The target is the bacterial small ribosomal subunit protein bS20: MANHKNALKKIRQDKKRNERNKSVRTRYRNLIKAVRVAVDGGDSAQAKEALKAAAPYLQRAASKGVIHANKAARHISRLTKQVEAMEG

The starting binder is a nanobody, numbered sequentially along its chain: EVQLVESGGGVVQPGGSLRLSCAASGFTFSTYVMSWVRQAPGKGPEWVSSITRSGTLTLYADSVKGRFTISRDNSKNTLYLQMNSLRPEDTALYYCAKESRSGDGFDRSSQGTLVTVSS

A model of the two together, with the target as the first chain:
């Protein structure tokens, strides 16, 4: 009885965490894509605005454990370099 | 060799201000994106802020936006972080980091400077 209830509770908690994590991953991936689209389109002002949204969200995703801190830092570094290269 | 030496940390009351400096040598400072990273006791590293090579674009974590200002002086090979309206949760070891050449994030080459915010 108690082990069955604990197993059911674990299943519900795993499902809720997985749905939240999927949502956070989709969001930060969309934010990264918005930066890349603006860079590819040559729109420096939009790329800067998109990066200002993406970088803090990547940090928040890392703090929630959805993405490893080193991977979030790598995304921030790469995107910043790409956006700066548009300045000329 | 690459060297980054932080200074300006200390003990300050909530609401106070500190200015951190990071003196760089052993590499061409002006060609790197630079960042501030902090690590609170018992926690993993947290990205705080980044600044582009020319200084024209600055980025901040939401937790510090509006209170912290990153800047650089390429003629002095120095990175700065002005921290205003400090809170106890800002207590951490702060270190500067240059962008990784391989794109694997930011390289840590320093011991950092301790900031303690407590009443």
């Amino acid at each position: 009885m108690a082990n069955h209830k604990n197993a059911l509770k674990k299943i519900r908690q795993d499902k809720k965490r997985n749905e939240r994590n999927k949502s956070v991953r989709t969001r930060y991936r969309n934010l990264i894509k918005a930066v890349r689209v603006a860079v590819d389109g040559g729109d420096s002002a939009q790329a800067k605005e998109a990066l200002k949204a993406a970088a803090p969200y990547l940090q928040r995703a890392a703090s929630k454990g959805v993405i490893h801190a080193n991977k979030a830092a790598r995304h921030i570094s790469r995107l910043t370099k790409q956006v700066e290269a548009m300045e000329g | 060799e690459v060297q980054l030496v932080e200074s300006g940390g200390g003990v300050v009351q909530p609401g106070g201000s500190l200015r951190l400096s990071c003196a760089a040598s052993g590499f061409t400072f002006s060609t790197y994106v630079m960042s501030w990273v902090r690590q609170a006791p018992g926690k993993g590293p947290e990205w705080v802020s980044s600044i582009t090579r020319s200084g024209t674009l600055t980025l901040y974590a939401d937790s510090v936006k509006g209170r912290f200002t990153i800047s650089r002086d390429n003629s002095k090979n120095t990175l700065y972080l002005q921290m205003n309206s400090l809170r106890p949760e800002d207590t951490a070891l702060y270190y500067c980091a240059k962008e990784s050449r391989s794109g694997d994030g930011f390289d840590r080459s320093s011991q950092g400077t301790l900031v303690t915010v407590s009443s």

All structures here are computed rather than measured, and every verdict on binding is a prediction drawn from a modeled interface.

The first variant changes binder leucine 57, which rests against target Lys48 and Lys52, to glutamate. It ranks far worse than the start and has no reliable bound model. Although glutamate complements lysine in charge, this site probably prefers a nonpolar partner for the lysines' hydrocarbon stems.

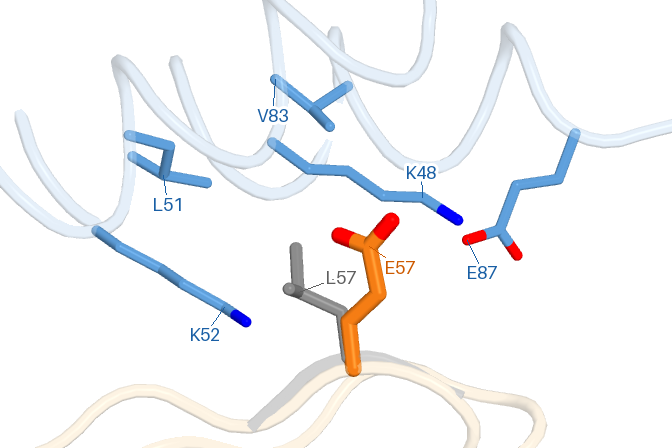
Leucine 57 to glutamate is overlaid on the earlier pose near Lys48 and Lys52, with the old side chain gray, the new one orange and target residues blue. In every panel, a dashed line is a polar contact in that particular model; some don't hold up in repeat predictions, and the text doesn't count them.

Again from the start, valine 33 goes to isoleucine, leucine 57 to phenylalanine and arginine 108 to tyrosine. Val33 touches target Thr80, Leu57 meets the two lysines, and Arg108 has no lasting contact. Predicted binding is improved, and this becomes the running best. Ile33 adds target Lys81, Phe57 adds Leu51, and Tyr108 stays unengaged, while binder Leu59 trades Thr80 for Ala55. Fuller nonpolar packing is a plausible cause, though no mutation can be credited alone.

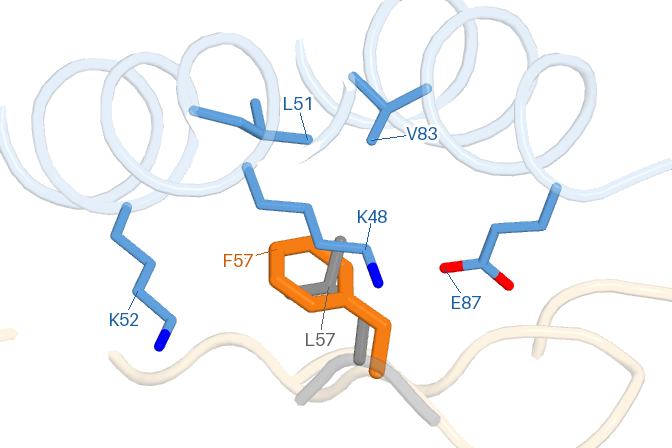
Leucine 57 to phenylalanine is shown beside target Lys48, Leu51 and Lys52.

Glycine 103 to glutamate and glycine 105 to serine alter loop residues that only graze the target between Ala73 and Lys81. The variant ranks worse than the running best. Glu103 merely brushes target Arg74, Ser105 brushes Ser77, and binder Leu59 loses Ala55. The side chains may restrict the loop while offering little in return.

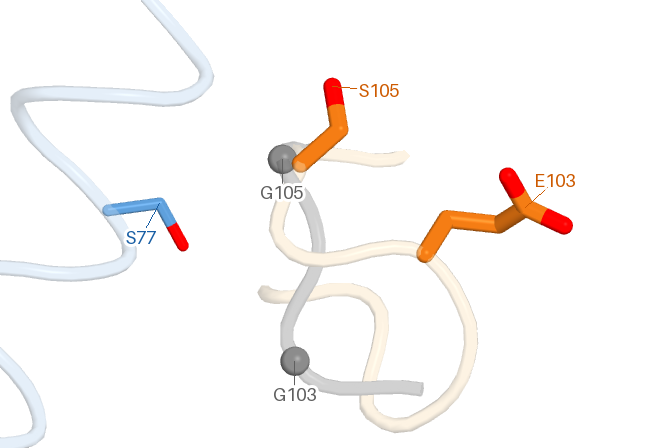
Glycine 103 to glutamate and glycine 105 to serine appear near target Ser77, with the old binder overlaid on the new pose.

Glycine 105 to tyrosine, made alone, replaces a residue that skims target Ala73, Arg74 and Ser77. It is predicted to destabilize the complex. The ring hardly reaches Arg74, and packing is lost between binder Glu99 and target Lys81 and between binder Asp104 and Arg74. Bulk here seems to dislodge the neighbors.

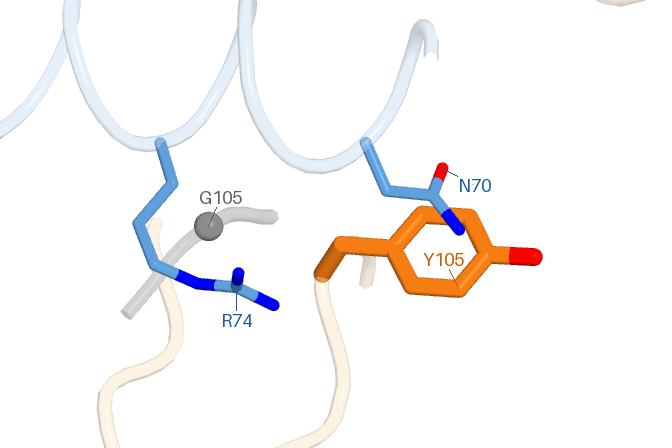
Glycine 105 to tyrosine appears near target Asn70 and Arg74, with the old binder overlaid on the new pose.

The next variant pairs arginine 53 to proline with aspartate 104 to glutamine. Arg53, though near the like-charged target Lys81, holds Glu84 through packing, a salt bridge and a backbone hydrogen bond. Asp104 forms salt bridges with target Arg74 and Arg78. Predicted binding is greatly reduced, and no dependable pose emerges. Losing charge pairs at both sites could explain this, as could proline's inability to donate a backbone hydrogen bond.

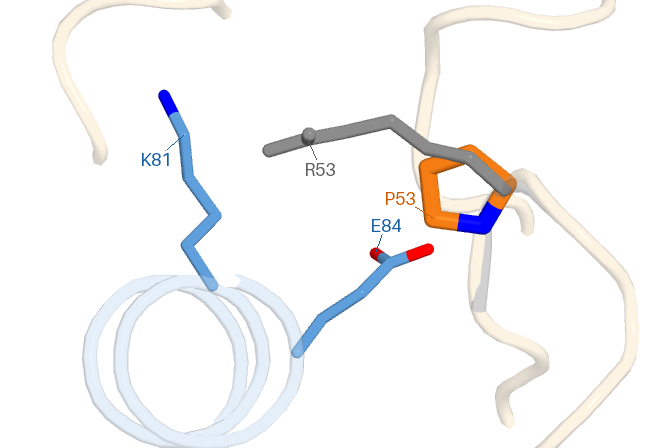
Arginine 53 to proline is overlaid on the earlier pose near target Lys81 and Glu84.

Isoleucine 33 to lysine, threonine 52 to leucine and glutamate 99 to asparagine come together. Ile33 lies on target Thr80 and Lys81, Thr52 touches Glu84, and Glu99 pairs with Lys81. The combination ranks far worse, leaving the binder's placement uncertain. One suspect is the positive charge introduced at a packing site beside Lys81.

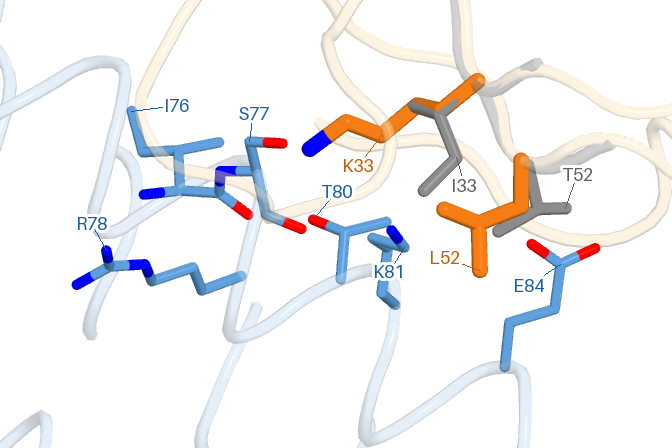
Isoleucine 33 to lysine and threonine 52 to leucine are overlaid on the earlier pose near target Thr80, Lys81 and Glu84.

Leucine 59 to tyrosine changes a side chain nestled among target Leu51, Lys52 and Ala55. This single mutation is predicted to destabilize the complex severely. No convincing pose is found, which suggests that the longer, polar-tipped ring does not fit where leucine does.

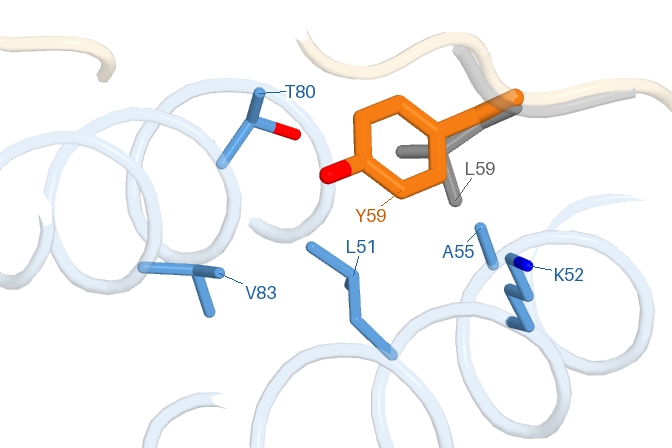
Leucine 59 to tyrosine is overlaid on the earlier pose near target Leu51, Lys52 and Ala55.

Threonine 31 to aspartate and arginine 101 to glutamate involve binder residues with no persistent target contact. The variant ranks better and becomes the running best. Neither new residue gains a steady partner, so contacts do not explain the result. A more negative binder may be drawn to this lysine- and arginine-rich target from a distance.

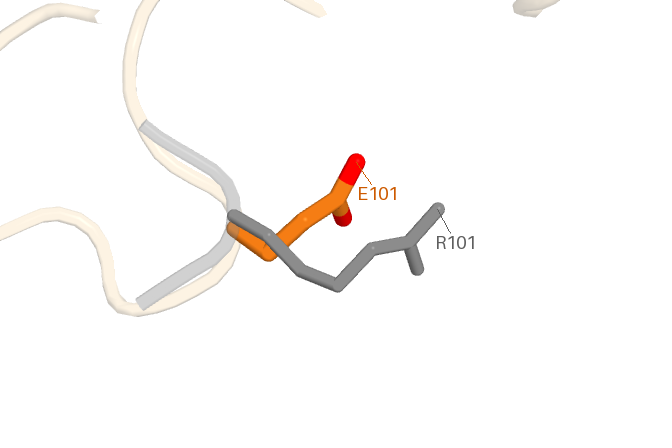
Arginine 101 to glutamate is shown with no target residue close enough to draw.

Glutamate 99 to tryptophan and glycine 103 to tryptophan follow. In the running best, Glu99 forms a salt bridge with target Lys81, and the Gly103 backbone hydrogen-bonds to Ser77. Predicted binding is sharply reduced. Trp99 lies against target Arg74, Ser77 and Arg78, while Trp103 finds no steady partner. Binder Glu101 takes over the bridge to Lys81, but Asp104 loses both target arginines and Phe106 shifts from Ser77 to Ala73. The new packing apparently cannot repay the rearrangement of the loop.

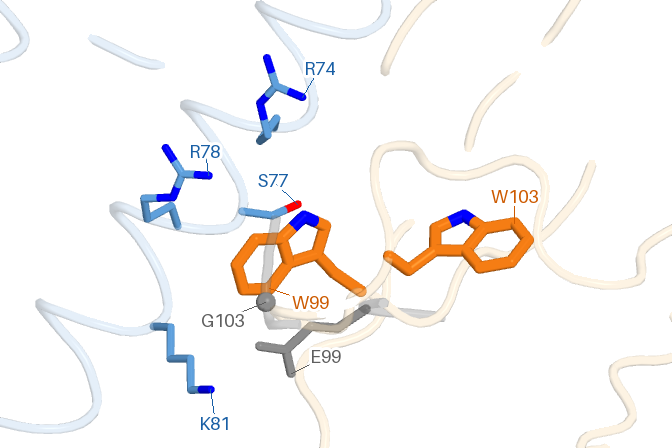
Glutamate 99 to tryptophan and glycine 103 to tryptophan are shown with target Arg74, Ser77, Arg78 and Lys81.

Another variant takes isoleucine 33 to aspartate, phenylalanine 57 to glutamate and aspartate 104 to tryptophan. On the target, Ile33 covers Thr80 and Lys81, Phe57 covers Lys48 and Lys52, and Asp104 engages Arg74 and Arg78. It ranks far worse and yields no trustworthy pose. Charging two nonpolar contacts while removing a salt bridge probably mismatches the surface in several places.

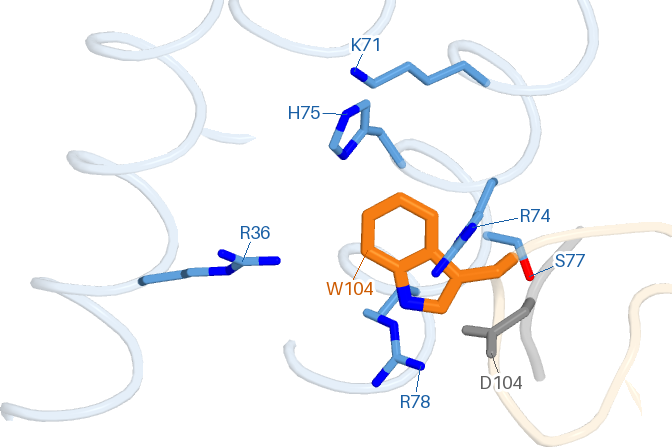
Aspartate 104 to tryptophan is overlaid on the earlier pose near target Arg74 and Arg78.

Serine 54 to aspartate accompanies threonine 56 to glycine. The Ser54 backbone hydrogen-bonds to target Glu84, and Thr56 lightly touches Glu87. The pair is predicted to destabilize the complex strongly, with no clear bound arrangement. Aspartate may be repelled by these glutamates, and glycine may loosen the loop.

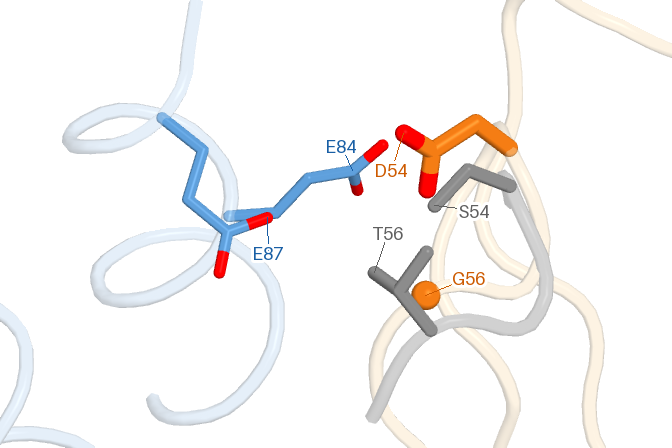
Serine 54 to aspartate and threonine 56 to glycine are shown with target Glu84 and Glu87.

Threonine 56 to alanine and glycine 105 to serine affect that same light touch on Glu87 and a backbone hydrogen bond from Gly105 to target Ser77. Predicted binding is much reduced, and the binder cannot be placed reliably. Even a small side chain at 105 may disturb the backbone's approach, although the loss of Thr56 could also matter.

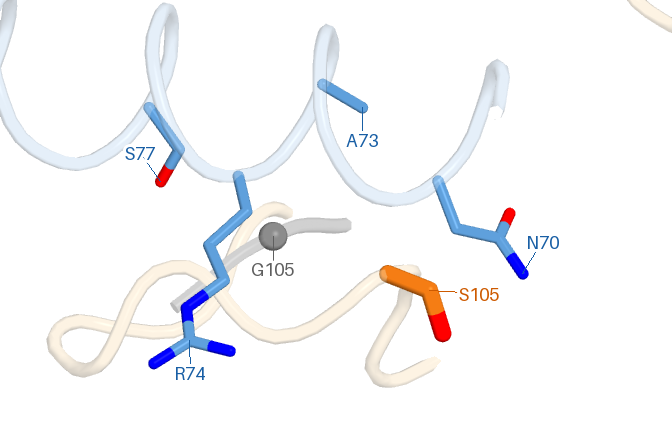
Glycine 105 to serine is overlaid on the earlier pose near target Ala73, Arg74 and Ser77.

Arginine 53 to glycine, glutamate 99 to aspartate and glycine 103 to tyrosine change the partners of target Glu84, Lys81 and Ser77, respectively. The result ranks far worse, without a credible pose. A lost bridge to Glu84, a shorter reach toward Lys81 and crowding near Ser77 are all possible causes.

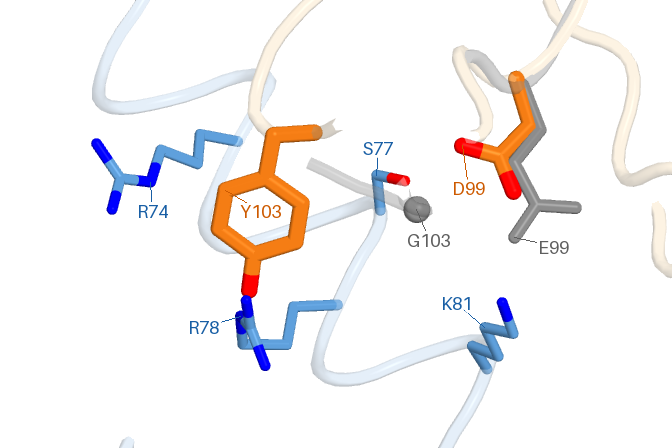
Glutamate 99 to aspartate and glycine 103 to tyrosine are overlaid on the earlier pose near target Ser77, Arg78 and Lys81.

Arginine 53 to histidine and glycine 105 to asparagine replace residues bonded to target Glu84 and Ser77, respectively. Together they are predicted to destabilize the complex greatly, and the pose is unresolved. Histidine, shorter and mostly neutral, is unlikely to reproduce arginine's salt bridge, while asparagine may strain the glycine-rich loop.

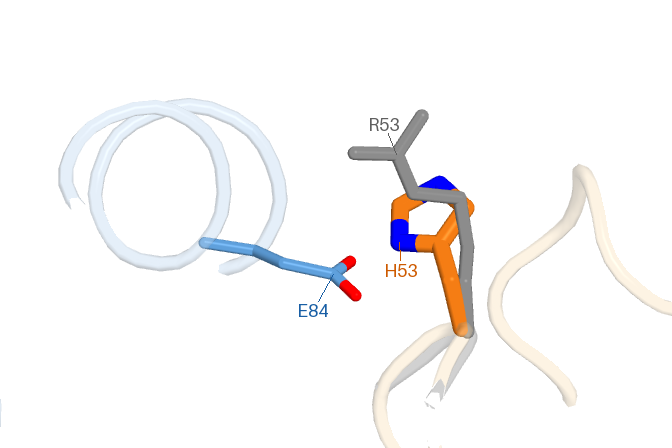
Arginine 53 to histidine is overlaid on the earlier pose beside target Glu84.

Glutamate 99 to glutamine swaps the salt-bridge partner of target Lys81 for a neutral residue of similar size. Predicted binding is improved, and the mutation joins the running best. Gln99 hydrogen-bonds to both the side chain and the backbone of target Ser77. Binder Gly103 gains a backbone-to-backbone bond with Arg78, Trp47 a backbone bond to Gln59, and Ile33 a contact with Glu84. Unlike a carboxylate, the amide can donate hydrogen bonds, which probably seats the loop more closely on the helix.

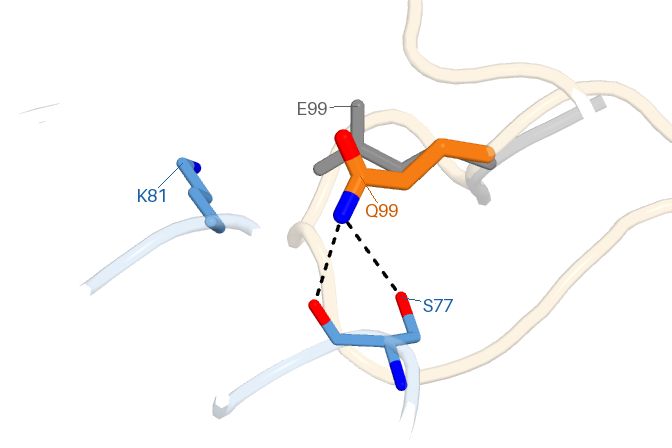
Glutamate 99 to glutamine is shown with target Ser77 and Lys81.

Phenylalanine 57 to histidine exchanges the ring lying across target Lys48 and Lys52. The variant ranks far worse. His57 keeps only Lys48, suggesting, as glutamate does here, that a polar side chain covers the lysine stems poorly.

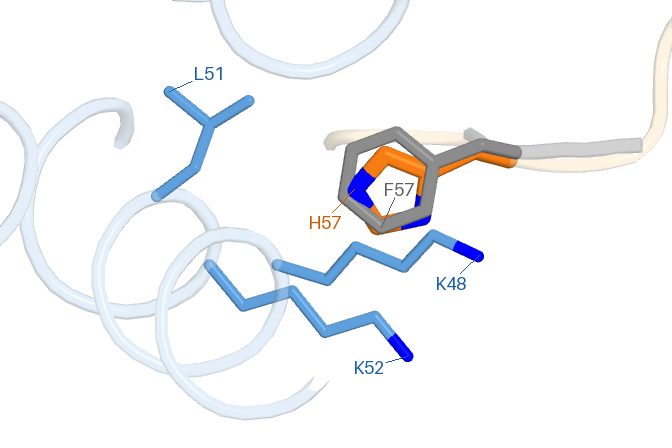
Phenylalanine 57 to histidine is shown with target Lys48, Leu51 and Lys52.

The best design overall carries Asp31, Ile33, Phe57, Gln99, Glu101 and Tyr108. It ranks far better than the start and has a confidently predicted interface.

Its sequence is: EVQLVESGGGVVQPGGSLRLSCAASGFTFSDYIMSWVRQAPGKGPEWVSSITRSGTFTLYADSVKGRFTISRDNSKNTLYLQMNSLRPEDTALYYCAKQSESGDGFDYSSQGTLVTVSS

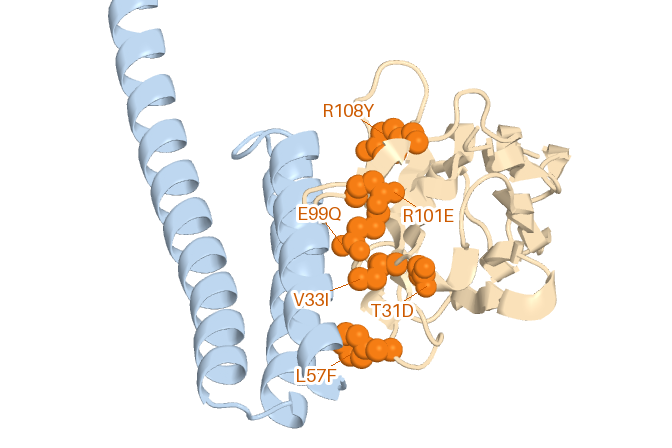
The whole final complex shows the target in pale blue, the binder in pale orange and the side chains that differ from the start as orange spheres.

Against this helical surface, the predictions favor nonpolar binder side chains on the lysine stems and their neighbors: Phe57 on target Lys48 and Lys52, Leu59 on Leu51 and Lys52, and Ile33 on Thr80, Lys81 and Glu84. Binder Trp47 and Phe106 add packing but are never varied. The favored polar contacts are arginine at 53 for target Glu84 and aspartate at 104 for Arg78, both changed only in combinations, and glutamine at 99 for Ser77. Glycines at 103 and 105 appear to let the backbone reach Ser77, and extra negative charge outside the contacts may help. The predictions disfavor polar residues at 57, tyrosine at 59 or 105 and, with less certainty, charge at 33, an acid at 54 and other side chains in place of those two glycines.